# Antibody Fv design against a Methylococcaceae plasmid stabilization system protein

Target sequence: MKFYFHPQAREELEQAIQFYKSQQAGLEKRFLEAVDDAITRVCRNPLIYRKIDESARKCRLLHFPYAVIFRLASEQIEIVAIMHIRRQPDYWKNRK

Starting Fv, with each chain numbered sequentially: VH: EVQLVESGGGLVQPGGSLRLSCAASEFYFDFYGMSWVRQAPGKGLEWVSVITIKGKTYYADSVKGRFTISRDNSKNTLYLQMNSLRAEDTGVYYCARLLGTILKYWGQGTLVTVSS VL: DIQMTQSPSSLSASVGDRVTITCQASQDVGTNVNWYQQKPGKAPKLLIFDASWLKTGVPSRFSASGSGTDFTFTISSLQPEDIATYYCHQDKSIPRTFGQGTRLEIK

Predicted structure:
């Protein structure tokens, strides 16, 4: 299944990449793999992830305290957020 | 699943030209760098070229001036224009999608044979 | 350019054996080394990146270590499905170069 990023989700991804790169060389590579793995799992079988509101679902990353927040829209997956798990759980809900 | 399908390989005489294509699907093509890697029959992998998300291109010395990597984001397609082909360019050409700098996803390859 | 020198070029081992492949960079690459498996007639498949990090879904019998110029790849207990050629690869500098490969066969 094809996916795309909401602009604010893309921005969150870039911010997280820069953060991990600044903490340790190579750590951003490991974070990118965890994100790519989560998106792959979502695209393979999106419906196994329970809804967290009317339309959005959550897939947690391996090894990192982040989750992919996504919606199904017309045979596509919208990545709504790359959310740090300690953030307010619905800060992304108005992204359209 | 990420899918990369190469095409455009074939038999060509030395000095000839070919254009390879790599059709990409199941991901947002614009977001990733793309690379070509080749493998001569019975030999190892050789990195050929990369194009970044911003369109900057880099080449192995063995192909500089003869090969041009390009991408068409509207068609989700990566290209390799190969000119002035030589026998040593014979091999399987793989398209790969980068994750950062890592060659993570690979197509199944297309065979290029340069022979009289 | 950074040359990657891989050793041995081929080996045979029995199921259950510990297999070790080494890779030496001509210049310091830090931890920017990846390991690929290529089964006959197939495209390469990433196993390990950033010197030692297993890609998600890769069996734990695969491991790797190293930094700087000297790198080691290990299969702790060889399985029949591990018949392949294995490549190291550096992604620190362009051109991003591969080792010449190690062909692994089962006795």
């Amino acid at each position: 299944m094809k996916f795309y990023f909401h602009p604010q989700a893309r921005e969150e991804l870039e911010q997280a990449i820069q953060f991990y790169k600044s903490q340790q060389a190579g750590l951003e590579k490991r974070f990118l793999e965890a994100v790519d793995d989560a998106i792959t799992r979502v695209c393979r079988n999106p419906l196994i992830y329970r809804k967290i509101d009317e339309s959005a679902r959550k897939c947690r990353l391996l090894h990192f305290p982040y989750a992919v927040i996504f919606r199904l829209a017309s045979e596509q997956i919208e990545i709504v957020a790359i959310m740090h798990i300690r953030r307010q759980p619905d800060y992304w809900k108005n992204r359209k | 699943e990420v899918q990369l399908v190469e095409s455009g390989g074939g038999l060509v005489q030395p000095g000839g030209s070919l254009r390879l294509s790599c059709a990409a699907s199941e991901f947002y093509f614009d977001f990733y760098g793309m690379s070509w890697v080749r493998q001569a029959p019975g030999k190892g992998l050789e990195w050929v070229s990369v194009i970044t998300i911003k369109g900057k291109t880099y080449y192995a010395d063995s192909v500089k001036g003869r090969f041009t990597i390009s991408r068409d984001n509207s068609k989700n397609t990566l290209y390799l224009q190969m000119n002035s082909l030589r026998a040593e360019d014979t091999g399987v050409y793989y398209c790969a999608r980068l994750l950062g700098t890592i060659l993570k996803y690979w197509g199944q390859g297309t065979l290029v044979t340069v022979s009289s | 350019d950074i040359q990657m020198t891989q050793s041995p070029s081929s080996l045979s081992a029995s199921v259950g054996d510990r297999v070790t492949i080494t890779c030496q960079a001509s210049q310091d690459v830090g931890t920017n080394v990846n390991w690929y498996q290529q089964k006959p007639g197939k495209a390469p498949k990433l196993l390990i990146f950033d010197a030692s990090w297993l890609k998600t879904g890769v069996p734990s019998r695969f491991s790797a270590s190293g930094s700087g110029t000297d790198f080691t790849f290990t299969i702790s207990s060889l399985q029949p499905e591990d018949i392949a050629t294995y490549y190291c690869h550096q992604d620190k500098s362009i051109p991003r170069t591969f080792g010449q490969g190690t062909r692994l066969e089962i006795k």

All structures and binding outcomes described here were computed, and none was measured.

## CDR-H2, CDR-H3 and the target helices

The first step changed I to E at VH position 53, a CDR-H2 residue with no steady target contact. Predicted binding after the change was about the same, so the starting design remained the incumbent, the best design so far. The glutamate only grazed target R10 and formed no salt bridge, probably lying too far out for its charge to help.

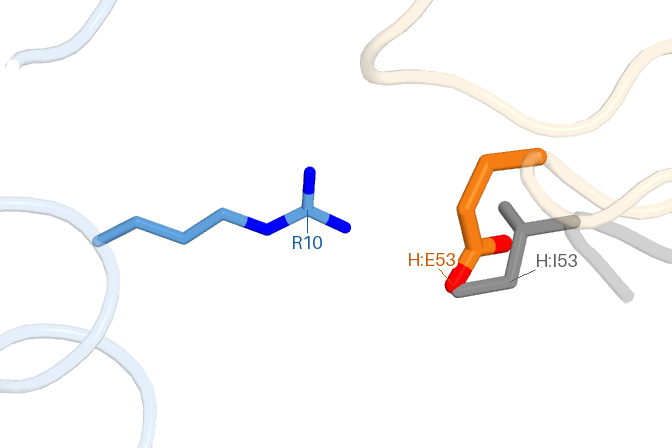
The change of I to E at VH position 53 near target R10, with the old side chain in gray, the new one in orange and target residues in blue. Here and below, any dashes link polar atoms that lie close in one sampled model; the text follows the consensus of the predictions, so the two can differ.

The second step changed I to Q at VH position 102 in CDR-H3, where the isoleucine lay against target K29. Carrying this change, the binder was predicted to attach less firmly, and it was dropped. Glutamine made only marginal contact with K29. The hydrocarbon stem of a lysine offers a nonpolar surface, which isoleucine presumably covered better than a polar amide could.

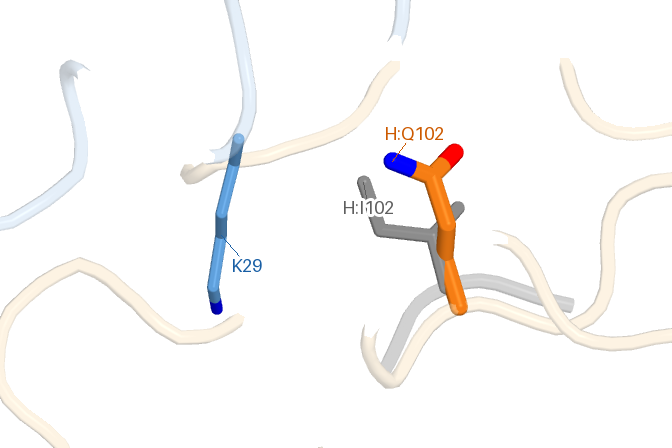
I to Q at VH position 102, with target K29.

Next came K to H at VH position 104, replacing a CDR-H3 lysine that formed salt bridges with target E33 and D36. With histidine in place, modelled binding was about the same as for the incumbent, which stayed. Histidine scarcely reached either acid, and VH L99 and Y105 lost interactions with D36. New contacts, including a hydrogen bond from VL T56 to E33, may have compensated.

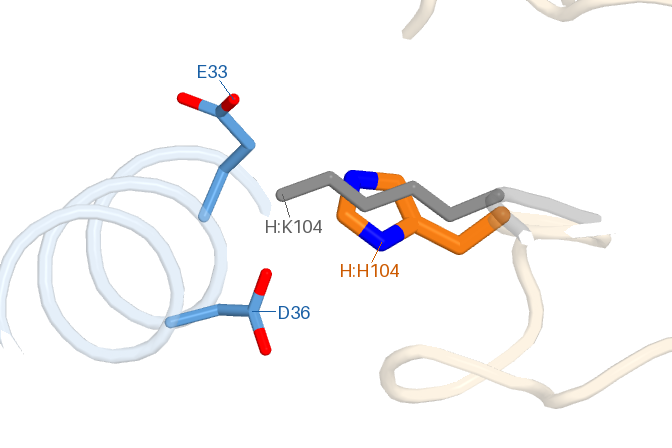
K to H at VH position 104, with target E33 and D36.

The fourth step changed G to F at VH position 100, where the CDR-H3 glycine just brushed target L32. Computed binding afterwards was essentially unchanged, and the change was not kept. The ring rested on target K29 and L32, but VH F27, VH Y105 and VL T56 each lost a contact, which may have cancelled the benefit.

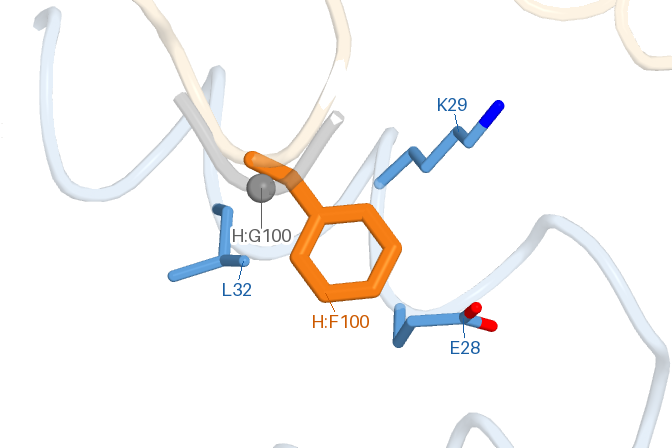
G to F at VH position 100, with target E28, K29 and L32.

## The VL loops and neighbouring CDR-H3

The fifth step changed W to Y at VL position 53 in CDR-L2, where tryptophan leaned on target R30 and H63. The resulting binder was predicted to attach more firmly and became the incumbent. Tyrosine kept the contact with R30 and gave up H63, while VL D50 lost its salt bridge to R30. Across the interface, VH Y28 gained packing against target K2 and Y4 and a hydrogen bond to Q76. The smaller ring may have let the Fv settle closer to the target's strands.

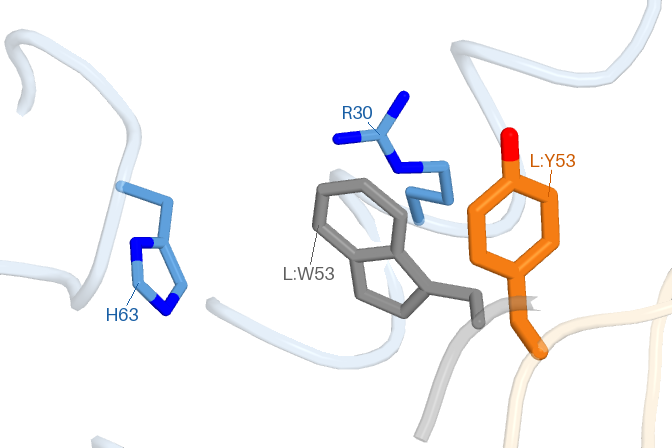
W to Y at VL position 53, with target R30 and H63.

The sixth step combined L to F at VH position 99 with D to A at VL position 91. The leucine sat against target L32, E33 and D36, and the CDR-L3 aspartate formed a salt bridge with target K29. With both in place, predicted binding was far weaker than for the incumbent, and the pair was discarded. No reliable bound arrangement emerged. Crowding by the ring and loss of the charge pair were both plausible causes.

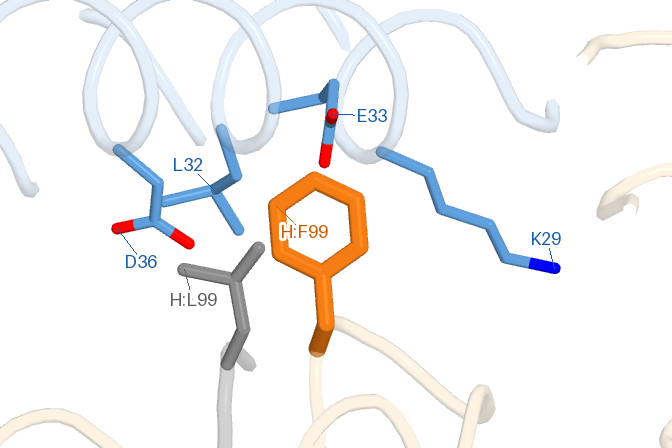
L to F at VH position 99, with target K29, L32, E33 and D36.

The seventh step changed V to I at VL position 29, a CDR-L1 residue without a lasting target contact. Predicted binding afterwards was about the same, and valine was retained. Isoleucine also stayed clear of the target, so its extra carbon apparently had nothing to contribute.

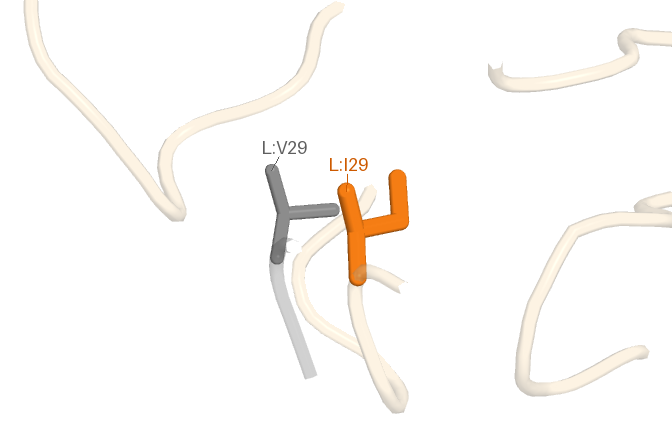
V to I at VL position 29, with no target residue close enough to be drawn.

## The VH loops, the target's N-terminal strand and its helices

The eighth step changed G to R at VH position 100, the glycine at the edge of target L32. Carrying arginine, the binder was expected to attach less firmly, and the incumbent stood. The side chain lay along L32 but brought its positive charge near target K21, and VH Y28 and Y32 lost contacts with the target's strands. Repulsion without a compensating salt bridge was a likely cost.

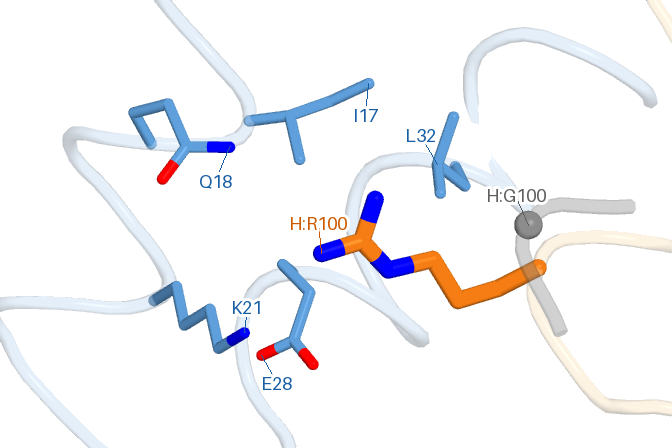
G to R at VH position 100, with target I17, Q18, K21, E28 and L32.

The ninth step paired F to E at VH position 31 with R to N at VH position 97. In the incumbent, the CDR-H1 phenylalanine touched target Y4, F5 and R10, and the CDR-H3 arginine formed a salt bridge with target D36. With these changes, computed binding was weaker, and neither was kept. Glutamate gained a salt bridge to R10 and still touched F5 but left Y4, while asparagine had no steady partner. Losing the D36 pairing may have outweighed the new one, though the two effects were not separated.

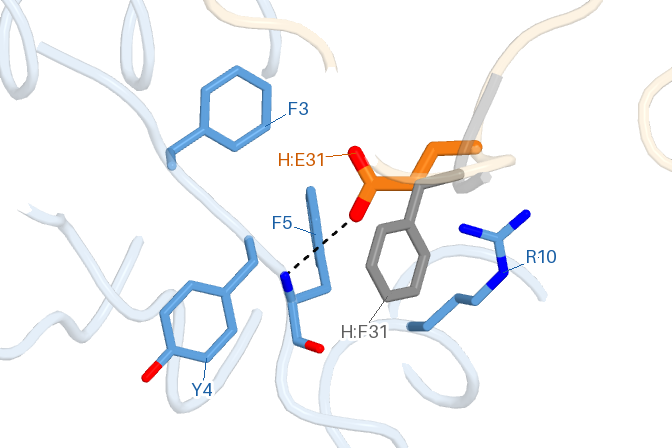
F to E at VH position 31, with target F3, Y4, F5 and R10.

The tenth step changed L to Y at VH position 99 and F to S at VL position 49. The leucine contacted target L32, E33 and D36, and the framework phenylalanine covered target K29, R30 and E33. Predicted binding afterwards was far weaker, and both changes were dropped. The complex could not be modelled with confidence. Adding bulk at one site and removing a ring at the other could each have spoiled the fit to this helix.

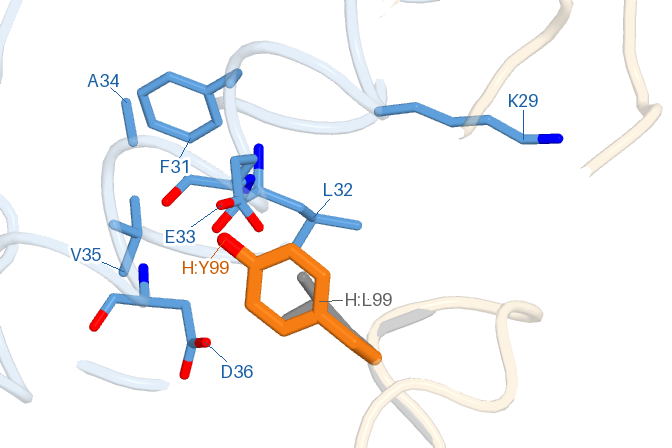
L to Y at VH position 99, with the variant laid onto the earlier design's pose beside target K29, L32, E33, D36 and their neighbours.

The eleventh step changed I to L at VH position 53, which in the incumbent lightly touched target R10. This binder was predicted to attach less firmly and was set aside. Leucine made no steady contact, and the links from VH Y28 to target K2 and Q76 and from VH E1 to target R44 disappeared. The local contacts did not explain why leucine was costly where glutamate had been tolerated.

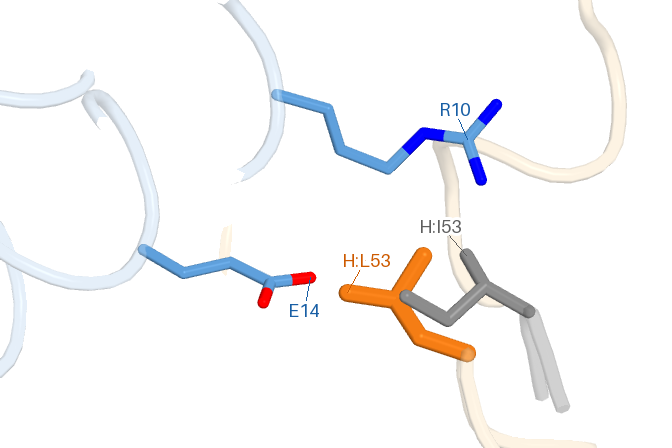
I to L at VH position 53, with target R10 and E14.

The twelfth step combined G to L at VH position 100, beside target L32, with K to N at VH position 104, the partner of target E33 and D36. With both in place, modelled binding was weaker than for the incumbent, which was retained. Leucine met target E28, K29 and L32, while asparagine offered a hydrogen bond to D36 in place of the salt bridges. Because histidine had been tolerated at position 104, loss of charge alone was an incomplete explanation.

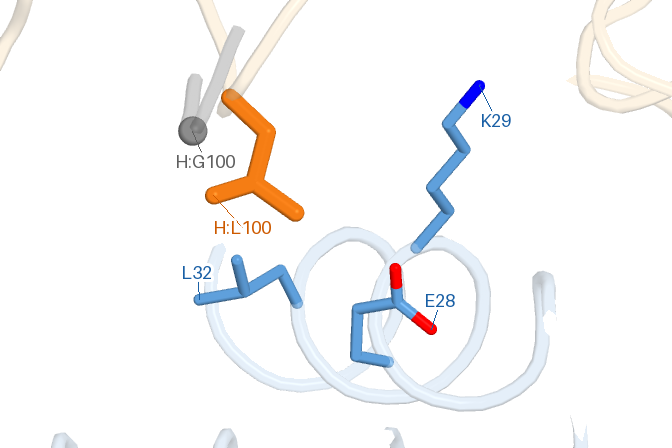
G to L at VH position 100, with target E28, K29 and L32.

The thirteenth step changed E to K at VH position 26, where the CDR-H1 glutamate hydrogen-bonded to the backbone of target M1. Predicted binding afterwards was weaker, and glutamate stayed. Lysine found no stable partner, and VH Y28 lost its hold on target K2 and Q76. Its side chain could not accept a hydrogen bond, and the target's positively charged N-terminus may have repelled it.

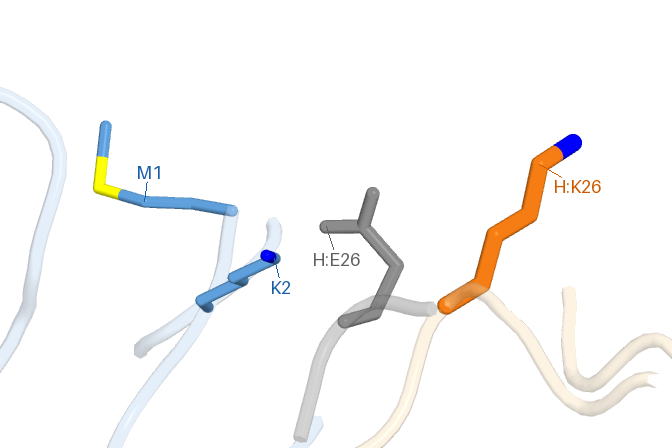
E to K at VH position 26, with target M1 and K2.

The fourteenth step combined F to V at VH position 29, a CDR-H1 residue with no steady target contact, and G to R at VH position 100, next to target L32. Carrying both, the binder was predicted to attach more firmly, and it became the incumbent. Arginine again lay on L32 and near target K21, but now also formed a salt bridge with target E14. VH E26 gained a hydrogen bond to the backbone of target K2. Since arginine alone had been unfavorable, valine, though still away from the target, probably adjusted the loops so that E14 came within reach. Valine was not tested alone.

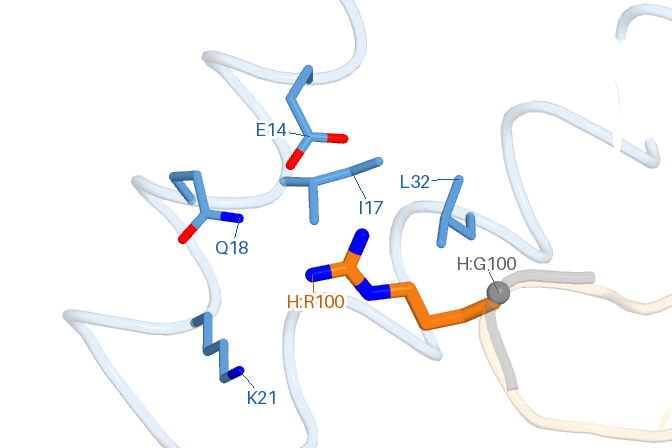
G to R at VH position 100, with target E14, I17, Q18, K21 and L32.

The fifteenth step changed F to Q at VH position 31, whose ring rested against target Y4, F5 and R10. With glutamine in place, computed binding was stronger than for the incumbent, and the change was carried forward. Glutamine kept the packing on Y4 and F5 and hydrogen-bonded to the F5 backbone, while its own backbone bonded to R10. An amide probably suited this strand because it could satisfy a backbone group that a phenyl ring could only cover.

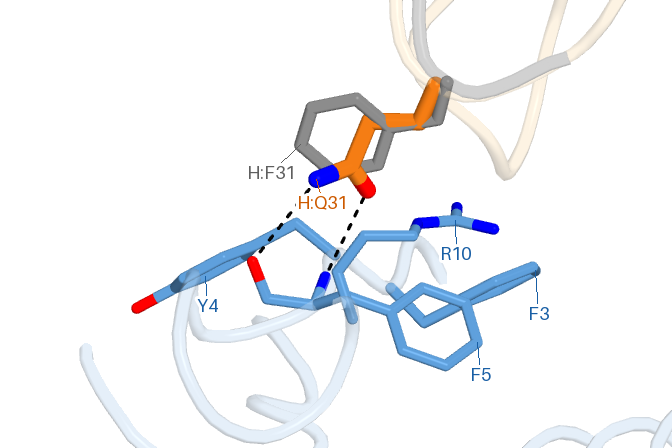
F to Q at VH position 31, with target F3, Y4, F5 and R10.

## CDR-L2 and CDR-H3 around target K29 and E33

The sixteenth step paired L to V at VH position 99, against target L32, E33 and D36, with D to Y at VL position 50, a CDR-L2 residue against target G26 and K29. Predicted binding afterwards was far weaker, and the pair was rejected. No dependable pose was obtained. Valine may have been too short, or tyrosine too large for the close approach to G26.

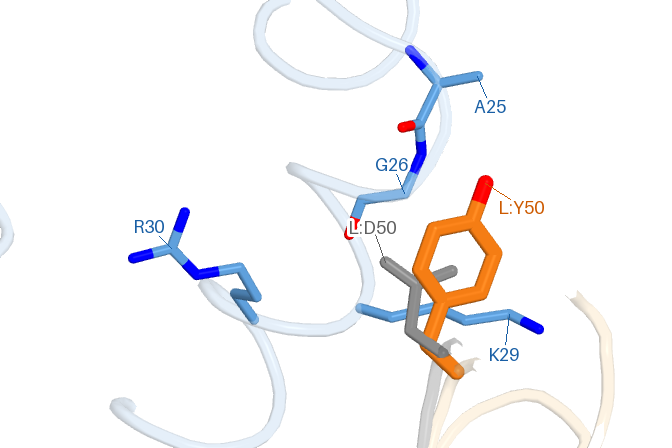
D to Y at VL position 50, with target A25, G26, K29 and R30.

The seventeenth step changed K to L at VL position 55, a CDR-L2 lysine in only faint contact with target E33. The binder was predicted to attach with about equal firmness, and lysine was kept. Leucine settled against E33 and VL D50 regained its salt bridge with target R30, but VL T56 lost its hydrogen bonds to E33, apparently an even trade.

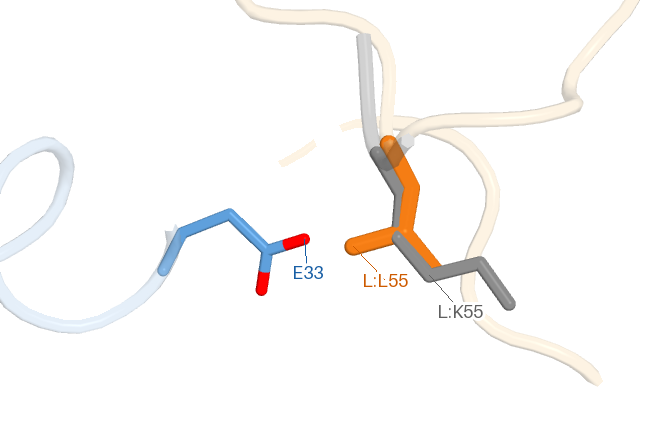
K to L at VL position 55, with target E33.

The eighteenth step changed only L to W at VH position 99, the residue seated on target L32, E33 and D36. With tryptophan in place, modelled binding was far weaker than for the incumbent, and leucine was retained. Tryptophan touched the same residues, but the pose shifted, moving VH E26 from target M1 and K2 toward R44. The large ring probably could not fit without displacing the Fv.

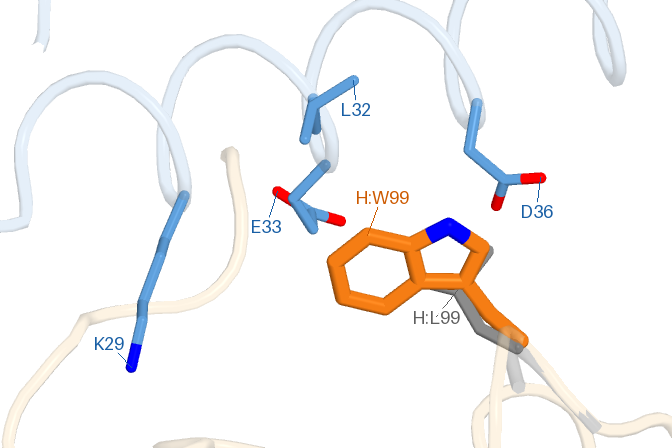
L to W at VH position 99, with the old binder laid onto the new pose beside target K29, L32, E33 and D36.

## The complex and the target's preferences

The best design came from the fifteenth step. It carried W to Y at VL position 53 and, in VH, F to V at position 29, F to Q at position 31 and G to R at position 100. Its interface was modelled confidently, and its predicted binding was far stronger than that of the starting design.

Final Fv: VH: EVQLVESGGGLVQPGGSLRLSCAASEFYVDQYGMSWVRQAPGKGLEWVSVITIKGKTYYADSVKGRFTISRDNSKNTLYLQMNSLRAEDTGVYYCARLLRTILKYWGQGTLVTVSS VL: DIQMTQSPSSLSASVGDRVTITCQASQDVGTNVNWYQQKPGKAPKLLIFDASYLKTGVPSRFSASGSGTDFTFTISSLQPEDIATYYCHQDKSIPRTFGQGTRLEIK

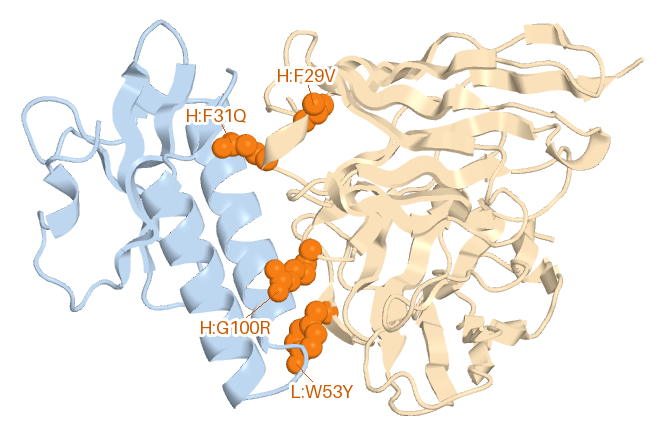
The whole final complex, with the target in pale blue, the binder in pale orange and the side chains that differ from the start as orange spheres.

On the target helix spanning K29 to D36, the predictions favored medium-sized aliphatic side chains, VH L99 and I102, flanked by aromatic VL F49 and Y53. Complementary charges surrounded them: VH R97 at target D36, the more replaceable VH K104 at E33 and D36, and VL D91 at K29. The residues at VH 97 and VL 49, 50 and 91 were changed only in pairs, so their individual importance remained uncertain. Arginine at VH 100 was favored only alongside VH V29, when it reached target E14.

Along the target's first five residues, the predictions favored hydrogen-bonding partners for the backbone, VH E26 and Q31, with aromatic packing from VH F27, Y28 and Y32. They argued against lysine at VH 26, leucine at VH 53, glutamine at VH 102, and a positive charge near target K21 without an acidic partner. Most of all, they argued against replacing VH L99, since every variant that did so, alone or in a pair, was predicted to bind far more weakly.